# A nanobody against the UPF0248 protein MmarC6_0667

The starting design was a nanobody (VHH) that lay across strands and loops of its target, the UPF0248 protein MmarC6_0667 from Methanococcus maripaludis. All structures and all changes in binding described here were computed predictions, and none was checked by experiment.

Target sequence: MLKELINKLLWHPGYNPEDYVIKYLHRGAENDEKSVPLQNIVIEDSFLFFDETHIPFHRILEIVNLKNGEILYKKR

Starting nanobody: QLQLVESGGGLVQAGGSMRLSCAASGSISNYVMGWHRQAPGKQRELVAAILFDVTLYDDSVKGRFTISRDNTKNTVYLQMNSLKVEDTAVYYCARHENTPNGKAYWGQGTQVTVSS

Predicted starting complex, target first:
């Protein structure tokens, strides 16, 4: 489950939230994709909140570890 | 085959500045790009990484180094300020594949030497 993975990356002591980035679908951006850092996001229902950015879960494409390029989640 | 070519290294005095460049033979725009360094007798370590506008820095370089990119030139930069002797290393550019294991293409490296 995507919500469980994000909560693990945010709160589990074995993970550092600073290492991860969320790639999401955004029309008009380069390649129709943008990213936000995992650090300091808030999850409410099926949305991610980062500053003034609100991202529904169905637009989340990947969660990537910036330290090594590993992809922890890829949509479908 | 993708090629990554680093440039801009050399000798600099402690407290000085230097800018590294990494020219890619292909697109960088939707890939994790990174700078790593390897000092003599040490393992290669991450210095900085970037994906779109999100950046990550090793704690030892935060506030001193800045990673950036120019997608129109397929080039990644590392601006290094307030250099210290412990920053002496070979600096490598990497482009990580969009695959689960994150396997990367690597450049040949550029030497940065910081003298006191």
């Amino acid at each position: 489950m995507l919500k469980e993975l994000i909560n693990k990356l945010l709160w589990h002591p074995g993970y550092n939230p600073e290492d991860y980035v969320i790639k999401y679908l955004h029309r008009g951006a380069e390649n129709d994709e943008k990213s936000v850092p995992l650090q300091n996001i808030v999850i409410e229902d099926s949305f991610l909140f980062f500053d003034e950015t609100h991202i529904p879960f169905h637009r989340i494409l990947e969660i990537v570890n910036l330290k090594n390029g590993e992809i922890l989640y890829k949509k479908r | 085959q993708l090629q990554l070519v680093e440039s801009g290294g050399g000798l600099v005095q402690a407290g000085g500045s230097m800018r590294l460049s990494c020219a890619a033979s292909g697109s960088i725009s939707n890939y994790v790009m990174g700078w790593h360094r390897q000092a003599p007798g040490k393992q290669r370590e991450l210095v900085a990484a970037i994906l779109f506008d999100v950046t990550l820095y090793d704690d030892s370089v935060k506030g001193r180094f800045t990673i950036s990119r120019d997608n129109t030139k397929n080039t990644v930069y590392l601006q290094m300020n307030s250099l210290k002797v412990e920053d002496t290393a070979v600096y490598y550019c990497a482009r990580h594949e969009n695959t689960p294991n994150g396997k990367a293409y690597w450049g040949q490296g550029t030497q940065v030497t910081v003298s006191s």

Residues are numbered sequentially along each chain, not by an antibody scheme, and belong to the binder unless labelled as the target's.

CDR2 rested on the strands carrying target V21, K23 and S35. Beside them, V32, L46, A49 and L56 gathered around target loop residues L66 and K67, while CDR3 followed the same loop from target N68 to I71. Each mutant was built on the best design so far, called the reference, and compared with it.

## CDR1 and CDR2 across the strands and adjoining loops

The first mutant carried S29→H, at a CDR1 serine that hydrogen-bonded to target N31. It scored about level with the reference and was not kept. The histidine preserved the bond and also lay against target E30 and N31, but this extra contact apparently added little.

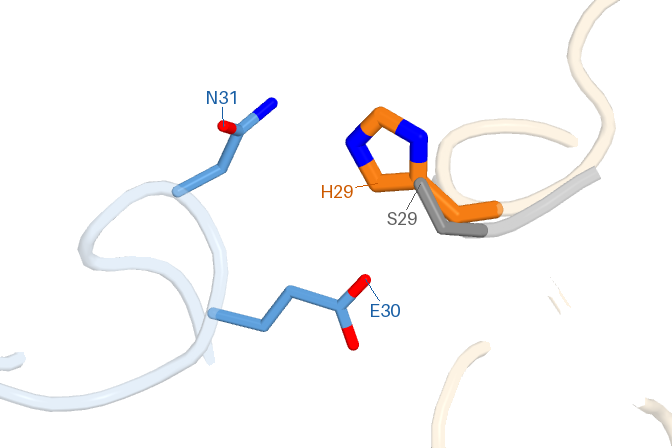
S29→H is shown beside target E30 and N31, with the old side chain gray, the new one orange and target residues blue. Only one of the repeated predictions is pictured each time, with dashes for its possible hydrogen bonds; the text goes by what most predictions agree on, which may be fewer bonds.

F52→P and N101→G came together. In CDR2, F52 had covered target K23, E33, K34 and S35, whereas N101 in CDR3 only grazed target N68 and E70. The mutant came out far behind in the prediction, and could not be placed reliably on the target. Proline restricts a backbone and glycine loosens it, so either loop may have changed shape.

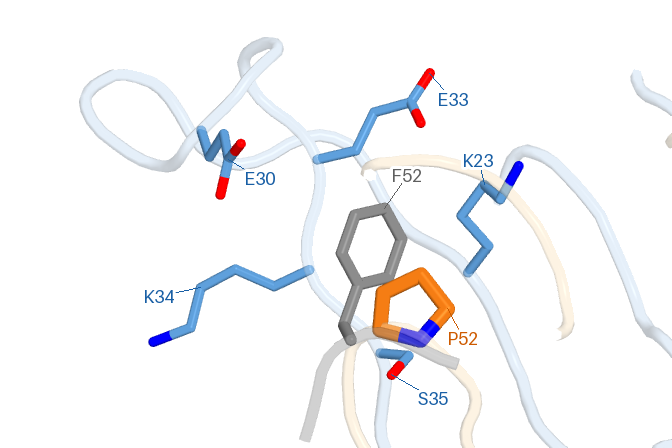
F52→P is laid onto the earlier design's pose, near target K23, E33, K34 and S35.

N30→D altered a CDR1 residue in faint contact with target K23, N31 and E33, and L56→K replaced a CDR2 leucine lying against target E18, L66 and K67. By the model, this mutant was much less likely to bind. No dependable pose emerged. A lysine beside target K67 could have been repelled, although the two mutations were not tested separately.

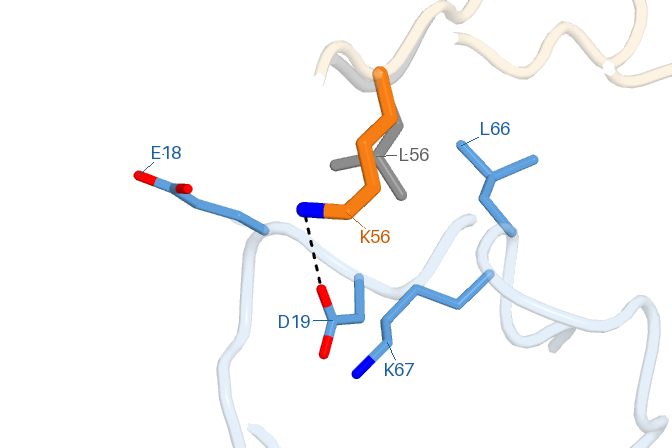
L56→K appears with target E18, D19, L66 and K67.

Another mutant joined L56→I, at the same leucine, to L51→G, at a CDR2 residue whose backbone hydrogen-bonded to target S35. It scored far below the reference, and its position on the target was uncertain. Glycine may have slackened CDR2, or isoleucine, which branches nearer the backbone, may have fitted the leucine's space poorly.

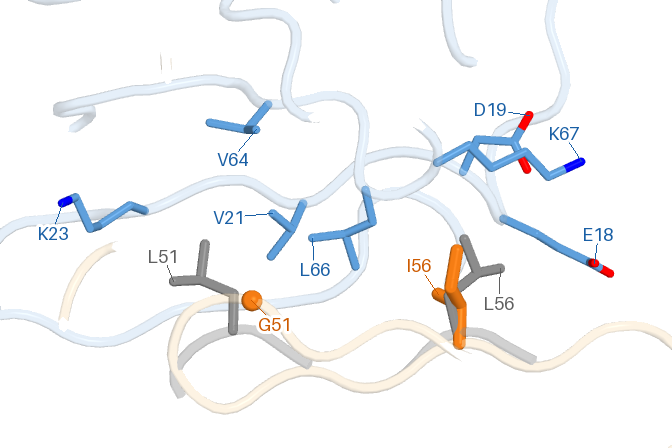
L56→I and L51→G are drawn among target E18, V21, K23, V64, L66 and K67.

L56→F put an aromatic ring at the contact with target E18, L66 and K67, while N101→S shortened the side chain that brushed target N68 and E70. The predicted effect was strongly negative. With no trustworthy pose to inspect, crowding by the ring and a disturbed CDR3 both remained possible causes.

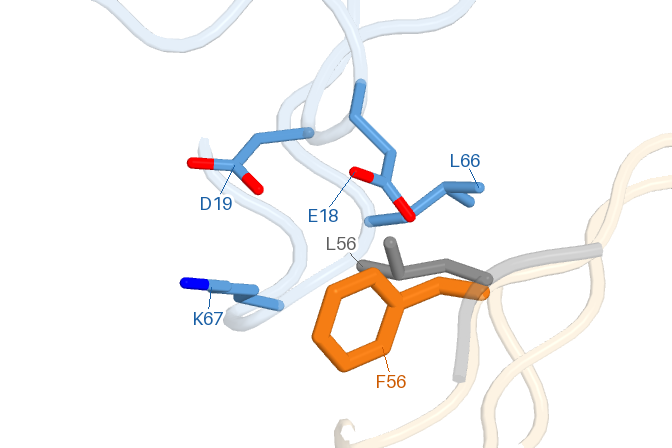
L56→F is shown next to target E18, D19, L66 and K67.

## Around the target loop from L66 to G69

H96 in CDR3 leaned on target N68 and G69 and hydrogen-bonded to the backbone of the former. The mutation H96→S proved far inferior by the score. Serine scarcely reached either residue, and the bond was gone, as were the backbone bond from P100 to target I71 and the bond from S29 to target N31. The histidine therefore seemed to help seat the nanobody well beyond its own contacts.

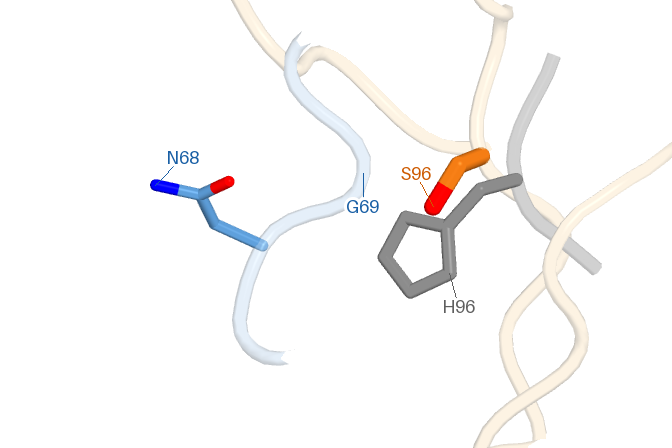
H96→S is drawn with target N68 and G69.

V32→Y enlarged a CDR1 valine that sat against target L66. This mutant fell far behind in the prediction and had no well-defined placement. The space beside the target leucine probably suited a small nonpolar group and could not hold a phenol ring.

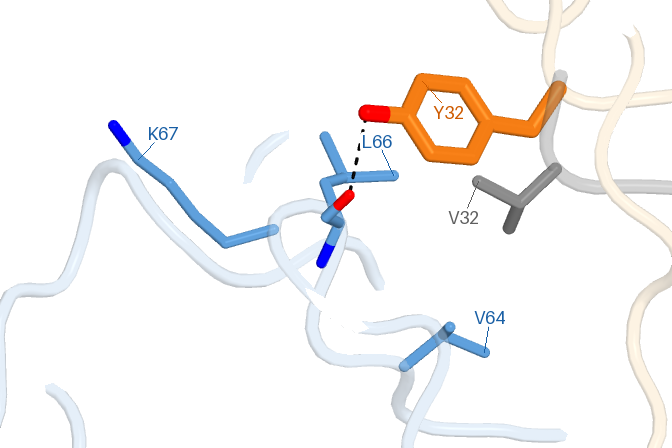
V32→Y appears beside target V64, L66 and K67.

Within CDR2, I50→D was paired with V54→I. I50 had only skimmed target L66, while V54 nestled against target V21, S35, V36 and P37. The model rated the pair much less likely to bind and gave no reliable complex. A charge in place of a nonpolar residue might have unsettled CDR2, or the extra carbon at position 54 might have crowded the strands.

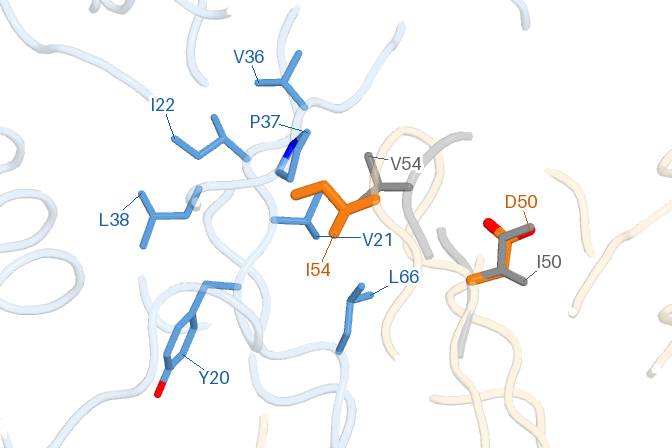
V54→I and I50→D are laid onto the earlier design's pose, near target V21, V36, P37 and L66.

H96→L exchanged the histidine at target N68 and G69 for a nonpolar side chain of similar bulk. The result scored far below the reference, without a convincing pose. Since neither serine nor leucine could stand in, the site probably needed both reach and the ability to form a hydrogen bond.

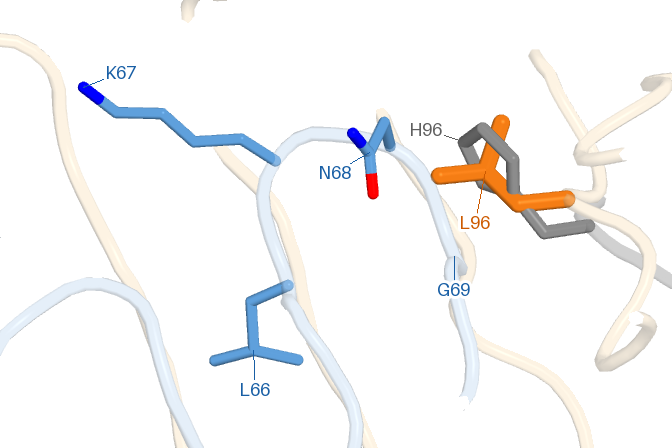
H96→L is shown along target L66, K67, N68 and G69.

## CDR3 at the rim

N98→R lengthened, and gave a positive charge to, a CDR3 residue that lightly touched target K23, I71 and K74. The predicted effect was positive, and this mutant became the reference. The arginine itself only brushed target I71 and K74, but N30 gained hydrogen bonds to target K23 and E33. A small shift in seating may have been responsible, as the arginine's own contacts did not explain the gain.

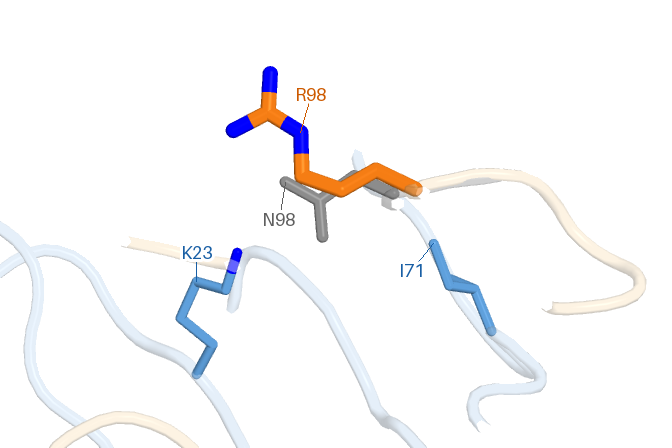
N98→R is drawn near target K23 and I71.

G102→T added a branched side chain where CDR3 passed lightly over target N68, G69 and E70. By the score it was far inferior to the reference, and the model could not settle on a pose. The loop may have relied on the small size or backbone freedom of glycine.

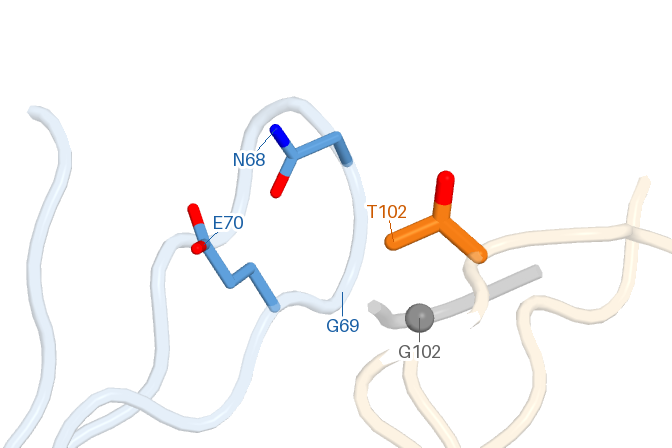
G102→T appears with target N68, G69 and E70.

## The strand face and the stretch around target I71

V54→Y replaced the valine resting on target V21, S35, V36 and P37. The mutant came out far behind in the prediction. Tyrosine kept those contacts and added a hydrogen bond to the backbone of target S35, and L51 now met target L66. However, A49 left that leucine, and N30 lost its bonds to target K23 and E33. The larger ring apparently made its local gains by displacing other parts of the binder.

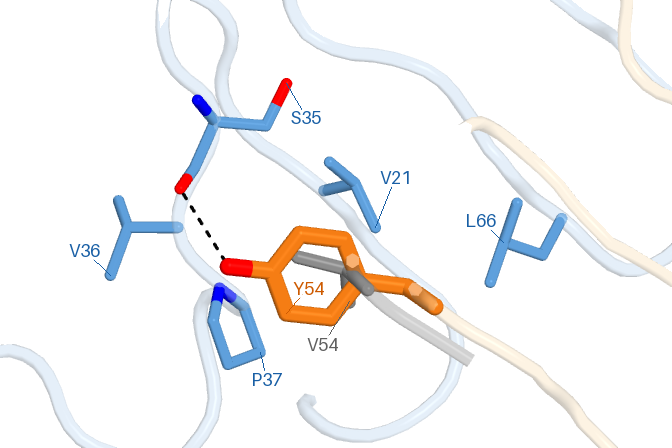
V54→Y is shown with target V21, S35, V36, P37 and L66.

The same V54→Y mutation on the strand face was then combined with P100→W, at the CDR3 proline whose backbone bonded to that of target I71. Their predicted effect was strongly negative. Y54 sat as it had alone, and W100 spread over target I71, L72, Y73 and K74 without the backbone bond. R98 gained a salt bridge to target E33, while L51 reached target L66 but lost its bond to target S35. The added surface evidently did not make up for the tyrosine.

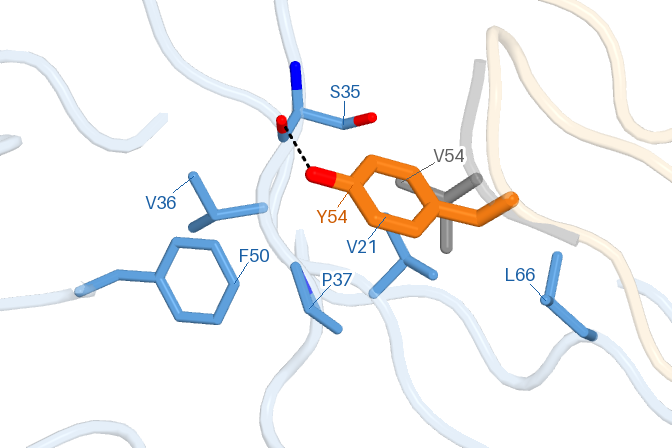
V54→Y in the double mutant is drawn among target V21, S35, V36, P37, F50 and L66.

N101→G, this time alone, removed a side chain in slight contact with target N68 and E70. The model judged it much less likely to bind. The glycine had no lasting contact, and neighboring P100 lost its backbone bond to target I71. Asparagine probably mattered more for shaping CDR3 than for touching the target.

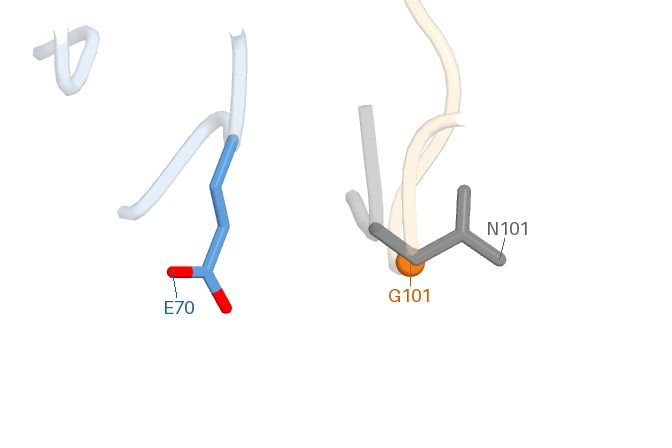
N101→G appears beside target E70.

N30→D and F52→G changed residues that shared a patch: N30 hydrogen-bonded to target K23 and E33, and F52 lay over both and target S35. The mutant scored above the reference and replaced it, carrying R98 forward. D30 lost the bonds and sat near the like charge of target E33, G52 made no persistent contact, and the L51 backbone bond to target S35 disappeared. These losses did not explain the gain. Removing the ring may have let CDR2 settle differently, but neither mutation could be credited alone.

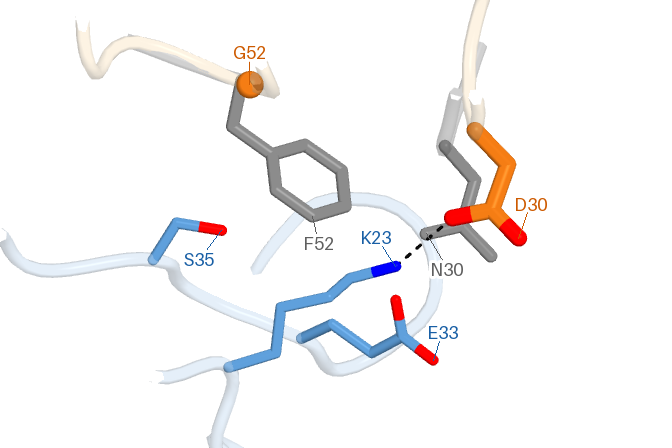
N30→D and F52→G are shown with target K23, E33 and S35.

On this background, V54→Y and L56→Y placed rings where valine had met target V21, S35, V36 and P37 and leucine had met target L66 and K67. The pair was far inferior by the score and yielded no credible pose. Crowding was a plausible cause, consistent with the earlier enlargements at these positions.

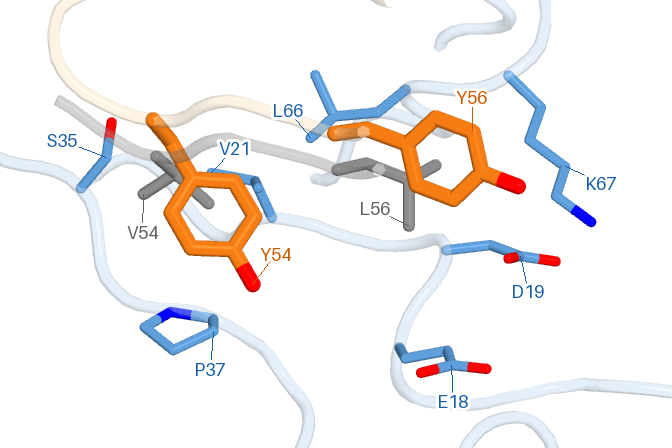
V54→Y and L56→Y are drawn among target E18, V21, S35, P37, L66 and K67.

T55→S trimmed a CDR2 residue that grazed target L66, and R98→N restored the original asparagine. In the reference, R98 formed a salt bridge with target E62, despite lying near target K23 and K74. This mutant scored far below it. S55 still grazed target L66, whereas N98 rested on target I71 with no salt bridge, and P100 lost its backbone bond. The earlier benefit of N98→R suggested that losing arginine mattered, though a cost from T55→S could not be excluded.

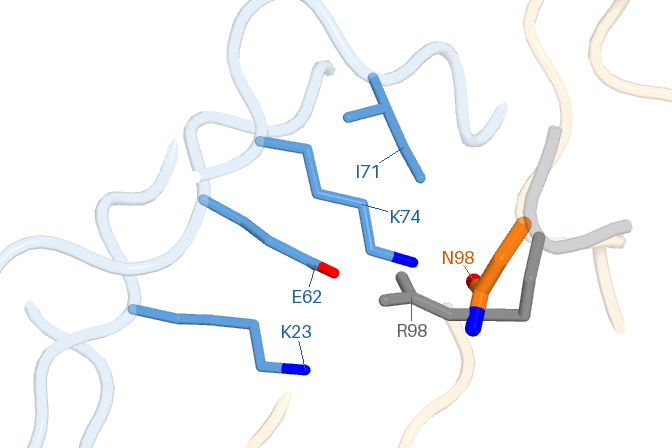
R98→N appears with target K23, E62, I71 and K74.

## The interface as a whole

The best design carried N30→D, F52→G and N98→R. It came out ahead of the starting nanobody in the prediction, and its interface was modelled with moderate confidence.

Final nanobody: QLQLVESGGGLVQAGGSMRLSCAASGSISDYVMGWHRQAPGKQRELVAAILGDVTLYDDSVKGRFTISRDNTKNTVYLQMNSLKVEDTAVYYCARHERTPNGKAYWGQGTQVTVSS

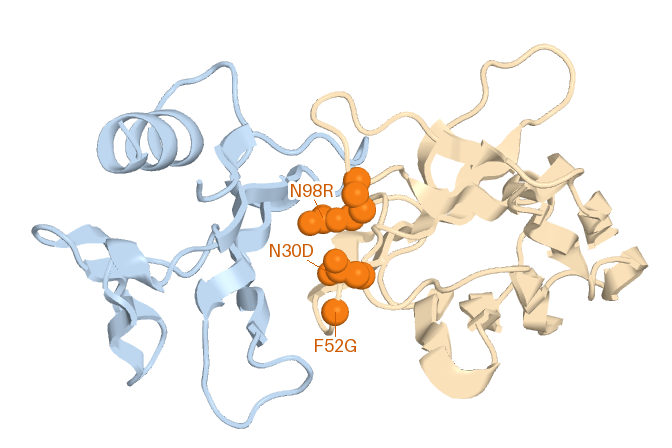
The whole final complex is shown with the target pale blue, the binder pale orange and the side chains that differ from the start as orange spheres.

The predictions favored modestly sized aliphatic side chains at the center of the interface: V32, L46, A49 and L56 around target L66 and K67, and L51 and V54 on the strands around target V21. Framework K62 retained a salt bridge with target E18. In CDR3 they favored histidine at 96 to reach the backbone of target N68, arginine at 98 near target E62, and an intact P100, N101 and G102 segment, which appeared to support the backbone bond to target I71. Glycine at 52 was favored together with aspartate at 30.

The changes to avoid, by the model, were aromatic rings at 32 and 54, and substitutions that broke the hydrogen bonds between CDR3 and the target's backbone. Replacing L56 also looked unfavorable, although it was only tried alongside other mutations. Overall, the predictions seemed to favor a close fit and preserved loop shape over added contact.